# Designing an antibody Fv against a CDI immunity protein

The target is a CDI immunity protein domain-containing protein from Burkholderiaceae.

Target sequence: MDYFKEAFGGFHPLFDQDAALKLALDVIFADHRLDDLISVISFEERVAGIGGEPGWIIEHREEFDEGWPQGSTFRSFVEPEVYPMENPEFYCDDKTFRRYVEAIANVYEVRHPERKQDLDRLKAALSGL

Starting Fv, numbered sequentially along its heavy (H:) and light (L:) chains: VH: EVQLVQSGAEVKKPGESLKISCKGSGYTSSFIAIHWVRQAPGQRLEWMGSIFPIIDFLAYNQKFKDRFVFSLDTSVSTAYLQISSLKAEDTAVYYCARQYFAYLDYWGQGTTVTVSS VL: DIQMTQSPSSVSASVGDRVTITCSASQGSSYGFNWYQQKPGKAPKLLIYHASSLHSGVPSRFSGSGSGTDFTLTISSLQPEDFATYYCQYMYNGLVTFGGGTKLEIK

The two are predicted to dock like this:
């Protein structure tokens, strides 16, 4: 089920600079992996990232990470071997990441009202960003 | 368990068309793509192309951009390969295979196509 | 285009032998590098993914190694069921290239 057209308006997954984040969030929400997403947002117990299946990663910046753009805290990445994407990597700050997650979570809530409790936990985690 | 079941063998004449089906089952998570691979008698494996349903993209080996059309019907979890204007050199076994990460973990049993004049 | 050179094209060996098959790519990485086994009349089966990871159910006598552009499949002690054709394969941007294959025959 395709979330990102409704959540983000126009979207070109092959060419958009933010394609890695949009693709990863679409898969996360399609597979109902809200607890995993909460873990990387909260960064508690040093859960630095989620993914590895099916070839995408969202990760939180760790204390000693080098080479990240100034101000960035999240990295989205699609393994370049997996998808024909021009921009397999996207860095963003807390406020940008929150904006993307909120946009798709709003669409998800309409489609899955039975998951309100899980979504409330996600929204609480996002408020800490 | 993931399974890919292909349609049966085909015997055709040059100039005819055919459509091979590849029905998938047993998926527990999103999959990335279905690939089509050809093997002529006694020859090596030859990648034809793939369909990526999430990003709505078709990737073709340049050799197969003509006469070969990939499609997917998600309502019945079935991928299709359509070959038009068949030639004798299209005689081969055609496989579908599922992409998981950057590898092809499950393969259909193959569809033997014979094109004879 | 990625160019793949697999060697040898054939090898004759006895049960119990160690066999090594090599594959060189014009570019690549271990993440997209895989090995398949194919028996006559059968579909290929995945043996090794990510250059060195054994697929579920594959015997431990199979191993893969290598990085960058040079990769090796090793069978440490051949069994009768190992006589087959072996293919290296590389995937990048969802595009696939197979090596030419190595036919492993009983001596």
């Amino acid at each position: 089920m395709d979330y990102f057209k409704e959540a983000f308006g126009g979207f070109h997954p092959l060419f958009d600079q933010d394609a890695a984040l949009k693709l990863a969030l679409d898969v996360i929400f399609a597979d109902h992996r809200l607890d995993d997403l909460i873990s990387v947002i909260s960064f508690e117990e040093r859960v630095a990232g989620i993914g590895g299946e099916p070839g995408w990663i969202i990760e939180h910046r760790e204390e000693f990470d080098e080479g990240w753009p100034q101000g960035s805290t999240f990295r989205s990445f699609v393994e370049p071997e997996v998808y024909p994407m021009e921009n397999p990597e996207f860095y963003c700050d807390d406020k940008t990441f929150r904006r993307y997650v909120e946009a798709i979570a709003n669409v998800y809530e309409v489609r899955h009202p039975e998951r309100k409790q899980d979504l409330d936990r996600l929204k609480a985690a996002l408020s800490g960003l | 368990e993931v399974q890919l079941v292909q349609s049966g063998a085909e015997v055709k004449k040059p100039g005819e068309s055919l459509k091979i089906s590849c029905k998938g089952s047993g998926y527990t998570s999103s999959f990335i793509a279905i690939h089509w691979v050809r093997q002529a008698p006694g020859q090596r494996l030859e990648w034809m192309g793939s369909i990526f349903p999430i990003i709505d993209f078709l990737a073709y080996n340049q050799k197969f951009k003509d006469r070969f059309v990939f499609s997917l019907d998600t309502s019945v979890s079935t991928a299709y390969l359509q070959i038009s204007s068949l030639k004798a050199e299209d005689t081969a076994v055609y496989y579908c295979a599922r992409q998981y990460f950057a590898y092809l973990d499950y393969w259909g049993q193959g569809t033997t196509v014979t094109v004879s004049s | 285009d990625i160019q793949m050179t697999q060697s040898p094209s054939s090898v004759s060996a006895s049960v119990g032998d160690r066999v090594t098959i090599t594959c060189s790519a014009s570019q690549g990485s271990s993440y997209g590098f895989n090995w398949y086994q194919q028996k006559p009349g059968k579909a290929p089966k995945l043996l090794i993914y990510h250059a060195s990871s054994l697929h579920s159910g594959v015997p431990s006598r199979f191993s893969g190694s290598g990085s960058g552009t040079d990769f090796t499949l090793t069978i440490s002690s051949l069994q009768p069921e190992d006589f087959a054709t072996y293919y290296c394969q590389y995937m990048y941007n969802g595009l696939v290239t197979f090596g030419g294959g190595t036919k492993l025959e009983i001596k």

All structures and binding effects here are computed predictions, not measurements.

## Trial 1

The starting design has no reliable pose, so its contacts are unknown. True or false: H:p.Ala102His in CDR-H3 with L:p.Met91Asn in CDR-L3 would boost affinity.

False; predicted affinity goes down. These more polar side chains yield no dependable pose to explain why.

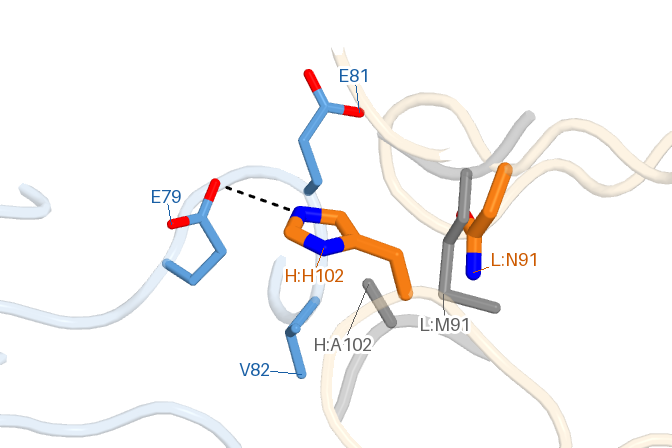
H:p.Ala102His and L:p.Met91Asn (old side chains gray, new orange) with target Glu79, Glu81 and Val82 (blue). Here and below, any dashes link polar atoms that lie close in one sampled model; only those that persist from model to model count as bonds in the text.

## Trial 2

Do H:p.Phe101Tyr and H:p.Ala102Gln, which add polar groups to CDR-H3, undermine the running best?

Yes, they are predicted to undermine it. The pose stays uncertain, and so does the cause.

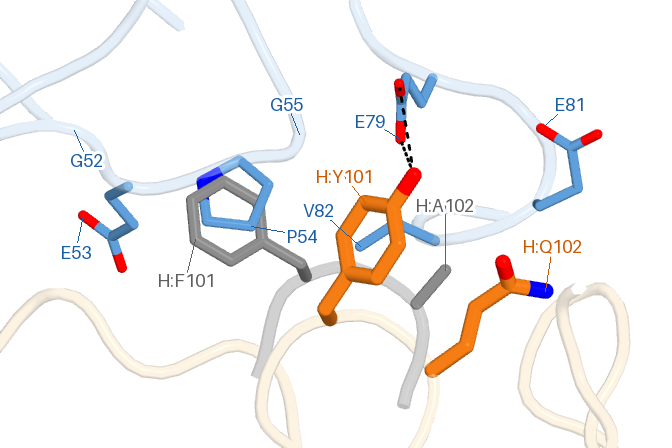
H:p.Phe101Tyr and H:p.Ala102Gln with target Glu53, Pro54, Glu81 and Val82.

## Trial 3

Would swapping the running best for a variant with H:p.Ser29Met in CDR-H1 and L:p.Tyr31Ile in CDR-L1 improve our hit?

No, it is a predicted setback. Replacing both hydroxyl-bearing residues with hydrophobic ones leaves the interface undefined.

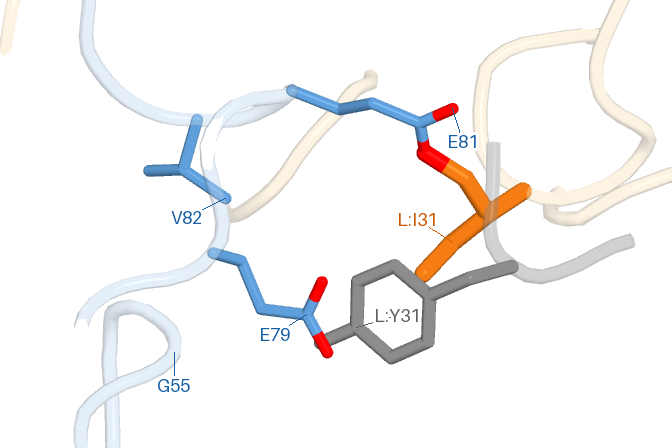
L:p.Tyr31Ile with target Glu79, Glu81 and Val82.

## Trial 4

If we introduced L:p.Tyr31Pro in CDR-L1 and L:p.Gly94Phe in CDR-L3, should we expect improvement?

No, expect a decline. Adding proline and removing glycine both restrict a loop's backbone, but without a trustworthy pose that explanation is speculative.

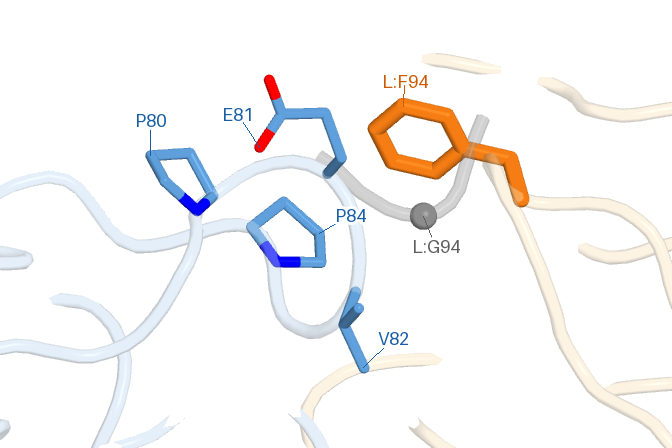
L:p.Gly94Phe with target Pro80, Glu81, Val82 and Pro84.

## Trial 5

Does a variant with H:p.Ser29Ile and L:p.Ser29Glu, one in each CDR1, bind more tightly than the running best?

No, less tightly, by prediction. No credible contacts reveal whether the added bulk or the negative charge matters.

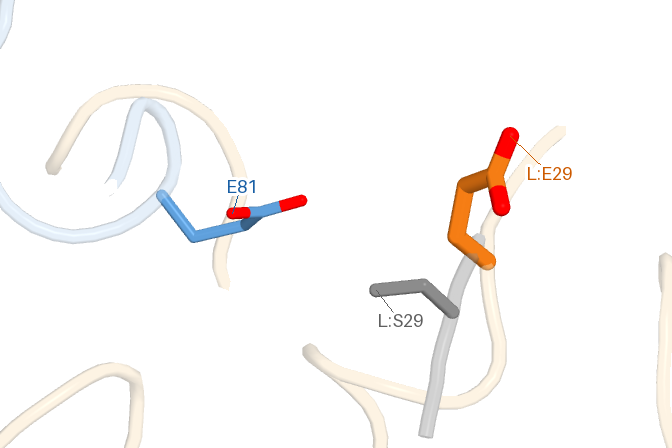
L:p.Ser29Glu with target Glu81.

## Trial 6

True or false: H:p.Phe52Met in CDR-H2 with L:p.Gly94Ala in CDR-L3 would boost affinity.

False; computed affinity falls. The pose remains unsettled and offers no explanation, and the starting design stays the running best.

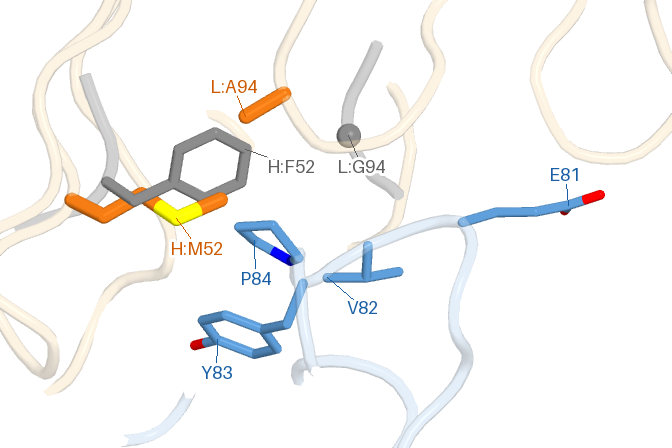
H:p.Phe52Met and L:p.Gly94Ala with target Glu81, Val82, Tyr83 and Pro84.

## Trial 7

Do H:p.Phe101Ser, L:p.Met91Ser and L:p.Asn93Val, all at CDR3 positions without established contacts, undermine the running best?

No, they bring a large predicted gain, and all three are carried forward. A defined pose appears. H:Ser101 rests against target Pro54, and L:Ser91 grazes target Glu81. L:Val93 makes a backbone-to-backbone hydrogen bond with target Pro80 and packs against target Pro84 and Met85.

The small serines may let the loops approach while valine covers a nonpolar patch, though no single change can take the credit.

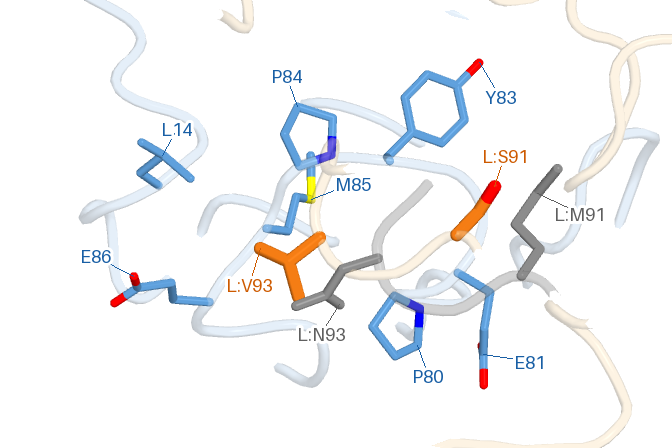
L:p.Asn93Val and L:p.Met91Ser with target Pro80, Glu81, Pro84 and Met85.

## Trial 8

H:Ile54 in CDR-H2 brushes target Met1, Leu23, Asp26, Val27 and Tyr83, while L:Val93 holds target Pro80, Pro84 and Met85. Would adopting H:p.Ile54Tyr and L:p.Val93Ser improve our hit?

No, the prediction is a setback. H:Tyr54 only skims target Asp2 and Phe4. L:Ser93 keeps the backbone bond but loses the packing. H:Ser101 gains a hydrogen bond to target Glu53, while H:Phe52 loses target Tyr83. Reduced nonpolar contact probably outweighs the new bond.

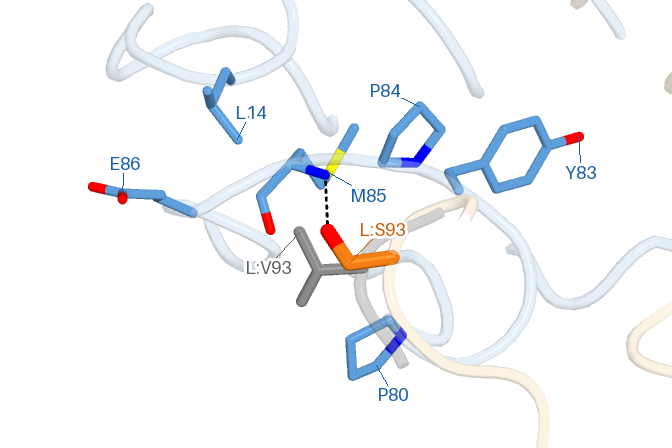
L:p.Val93Ser with target Pro80, Pro84 and Met85.

## Trial 9

H:Asp56 in CDR-H2 forms a salt bridge with target Lys5, despite nearby target Asp2, and H:Ser101 meets target Pro54. With H:p.Asp56Trp and H:p.Ser101Met, should we expect improvement?

No, expect a steep decline. The pose is no longer reliable. Tryptophan cannot make the salt bridge, and methionine returns bulk to H:101; either could be responsible.

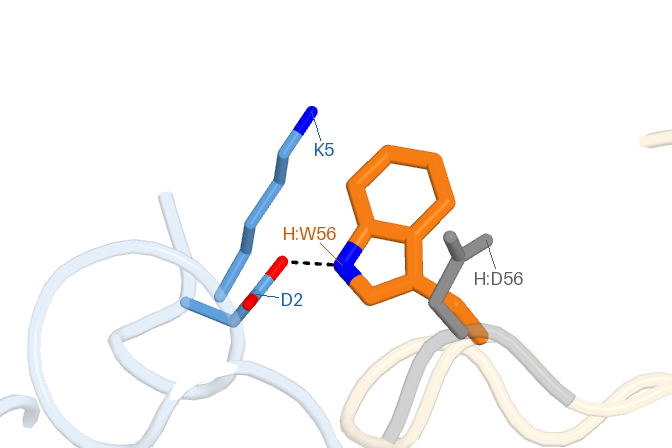
H:p.Asp56Trp with target Asp2 and Lys5.

## Trial 10

In CDR-H2, H:Ile55 packs against target Phe11, Pro13, Leu23 and Pro84, and H:Phe57 against target Pro13, Leu14 and Pro84. Does the H:p.Ile55Phe and H:p.Phe57Tyr variant bind more tightly?

Yes, it is modelled to bind more tightly, and becomes the running best. H:Phe55 keeps isoleucine's partners and adds target Phe4, Tyr83 and Met85. H:Tyr57 retains the same contacts, while H:Phe52 loses target Tyr83. The ring at H:55 plausibly fills this hydrophobic patch better, although neither change is tested alone.

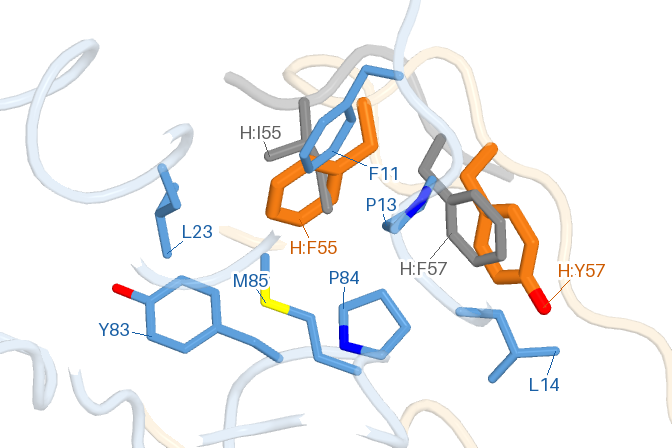
H:p.Ile55Phe and H:p.Phe57Tyr with target Phe11, Pro13, Leu14, Leu23, Tyr83, Pro84 and Met85.

## Trial 11

H:Phe31 (CDR-H1), H:Leu58 (CDR-H2) and L:His55 (CDR-L2) make no lasting target contact. True or false: H:p.Phe31Asp, H:p.Leu58Pro and L:p.His55Gln would boost affinity.

False; predicted affinity drops sharply. H:Asp31 packs against target Val27 and Pro54 and hydrogen-bonds to target Trp56, but sits near the like-charged target Asp31. The other two positions still make no steady contact. H:Phe52 regains target Tyr83, but H:Phe55 loses it, and H:Ile32 and L:Tyr31 lose target Val82. Repulsion, or a loop distorted by proline, may disturb the fit.

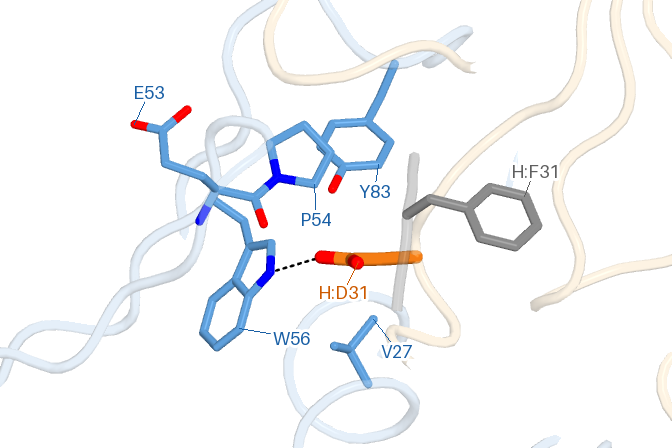
H:p.Phe31Asp with target Val27, Pro54 and Trp56, the old binder laid onto the new pose.

## Trial 12

H:Ile32 in CDR-H1 packs against target Pro54, Val82 and Tyr83. H:Ile54 grazes target Phe4, Leu23 and Asp26, and H:Phe55 fills the hydrophobic patch. Do H:p.Ile32Val, H:p.Ile54Phe and H:p.Phe55Trp undermine the running best?

Yes, they weaken predicted binding. H:Val32 loses target Tyr83, H:Trp55 loses target Pro13, and H:Phe54 remains peripheral. L:Val93 also stops packing against target Pro84, Met85 and Glu86. Valine may be too short, or the larger rings may shift the binder.

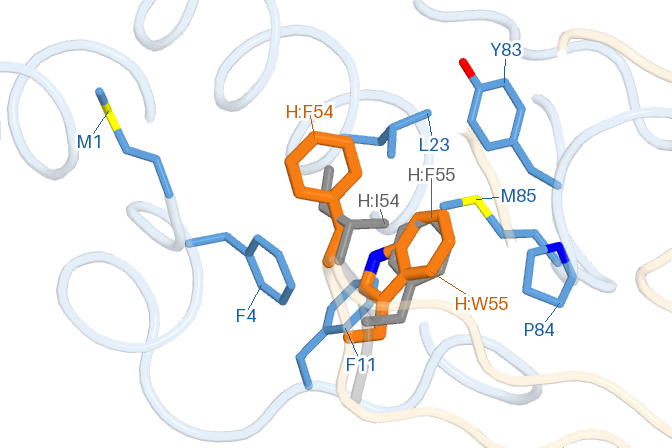
H:p.Phe55Trp and H:p.Ile54Phe with target Phe4, Phe11, Leu23, Tyr83, Pro84 and Met85.

## Trial 13

H:Tyr57 covers target Pro13, Leu14 and Pro84, H:Ser101 now skims target Pro54 and Val82, and L:Tyr92 in CDR-L3 rests on target Pro80. Would H:p.Tyr57Phe, H:p.Ser101Arg and L:p.Tyr92Trp improve our hit?

No, they are a major predicted setback, leaving no dependable pose. Phenylalanine at H:57 was compatible with a pose earlier, so suspicion falls on the added bulk at H:101 or L:92.

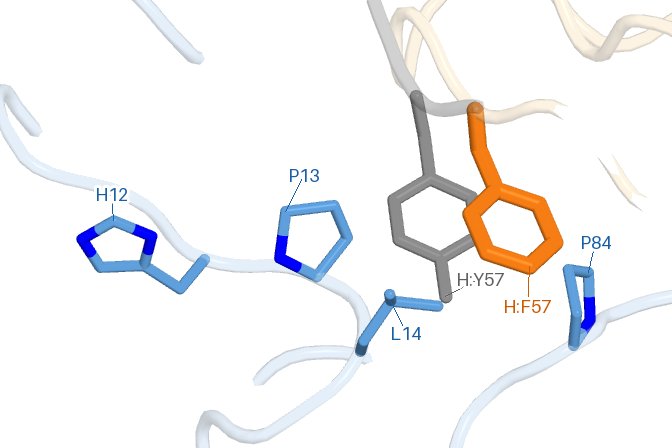
H:p.Tyr57Phe with target His12, Pro13, Leu14 and Pro84.

## Trial 14

H:Tyr57 spans target Pro13, Leu14 and Pro84, and H:Gln99 in CDR-H3 hydrogen-bonds to the backbone of target Val82. L:Val93 bonds to target Pro80 and packs against target Pro84, Met85 and Glu86. Given H:p.Tyr57Leu, H:p.Gln99Phe and L:p.Val93Leu, should we expect improvement?

No, expect a decline. H:Leu57 keeps only target Pro84, and H:Phe99 trades the hydrogen bond for packing. L:Leu93 retains its backbone bond but packs only against target Pro80 and Pro84. H:Tyr100 gains packing on target Glu53, apparently too little to compensate.

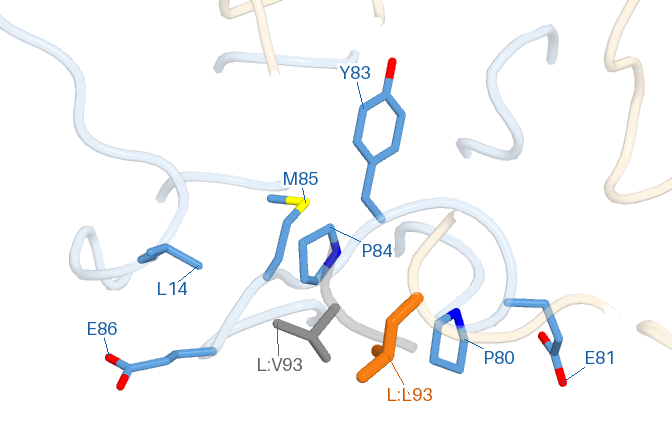
L:p.Val93Leu with target Pro80, Pro84, Met85 and Glu86.

## Trial 15

H:Tyr100 in CDR-H3 lightly touches target Glu53, as L:Ser91 does target Glu81 and L:Gly94 does target Tyr83 and Pro84. Does a variant with H:p.Tyr100Asp, L:p.Ser91Pro and L:p.Gly94Asp bind more tightly?

No, far less tightly, by prediction, and its pose is uncertain. The aspartates may be repelled by this acidic surface, or proline and the loss of glycine may reshape CDR-L3.

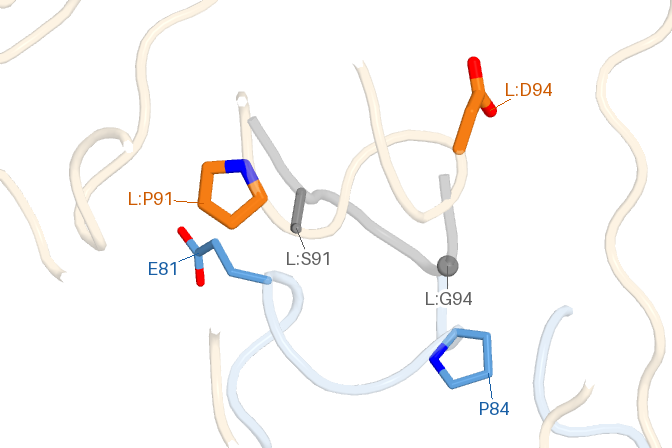
L:p.Gly94Asp and L:p.Ser91Pro with target Glu81 and Pro84, the variant laid onto the earlier design's pose.

## Trial 16

H:Phe55 fills the hydrophobic patch, H:Ser101 skims target Pro54 and Val82, and L:Val93 lies along target Pro84 to Glu86. True or false: H:p.Phe55Ile, H:p.Ser101Asp and L:p.Val93Asn would boost affinity.

False; computed affinity plunges. H:Ile55 loses target Phe4, Leu23 and Met85, and H:Tyr57 loses target Pro13. H:Asp101 packs against target Pro54 but brings negative charge near target Glu53. L:Asn93 keeps target Pro80 and Pro84 and hydrogen-bonds to the backbone of target Met85, while L:Tyr92 gains target Glu81. Lost packing and repulsion likely outweigh these additions.

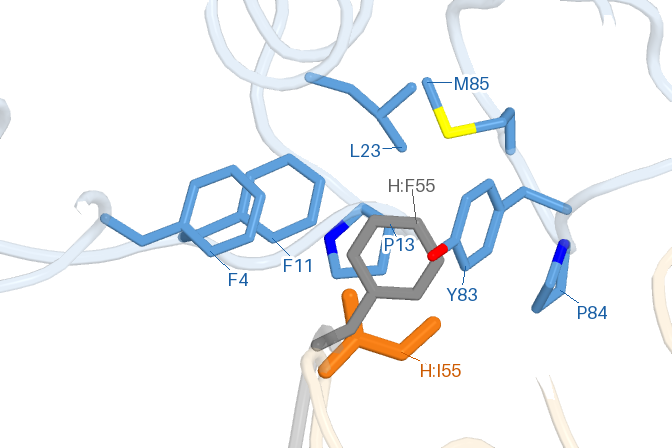
H:p.Phe55Ile with target Phe4, Phe11, Pro13, Leu23, Tyr83, Pro84 and Met85.

## What the predictions favor

The overall best comes from trial 10 and carries H:p.Ile55Phe, H:p.Phe57Tyr, H:p.Phe101Ser, L:p.Met91Ser and L:p.Asn93Val. It is predicted to bind far better than the start, with moderate confidence in its interface.

Final sequence: VH: EVQLVQSGAEVKKPGESLKISCKGSGYTSSFIAIHWVRQAPGQRLEWMGSIFPIFDYLAYNQKFKDRFVFSLDTSVSTAYLQISSLKAEDTAVYYCARQYSAYLDYWGQGTTVTVSS VL: DIQMTQSPSSVSASVGDRVTITCSASQGSSYGFNWYQQKPGKAPKLLIYHASSLHSGVPSRFSGSGSGTDFTLTISSLQPEDFATYYCQYSYVGLVTFGGGTKLEIK

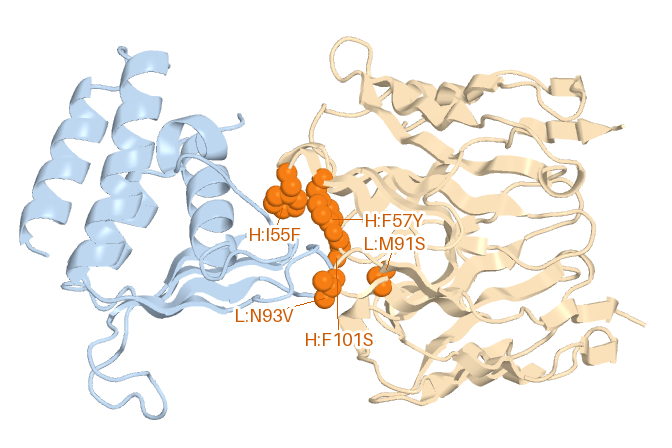
The final complex, target pale blue and binder pale orange, with side chains that differ from the start as orange spheres.

The predictions favor aromatic cover of the target's hydrophobic patch: phenylalanine at H:55 against target Phe4, Phe11, Pro13, Leu23 and Tyr83 to Met85, and a ring at H:57 over target Pro13, Leu14 and Pro84.

Along the target's Glu79 to Glu86 loop, they favor compact valine at L:93, isoleucine at H:32, and rings at H:52, L:31 and L:92. Polar anchors complete the fit: H:Gln99 to the backbone of target Val82, L:Ser29 to target Glu81, and H:Asp56 to target Lys5. Small residues appear to suit H:101 and L:91.

Because changes come in groups, each preference is an inference. The predictions argue against bulk at H:101, larger rings at H:54 and H:55, prolines added to these loops, trading nonpolar packing for hydrogen bonds, and new negative charges near target Asp31, Glu53 or Glu81.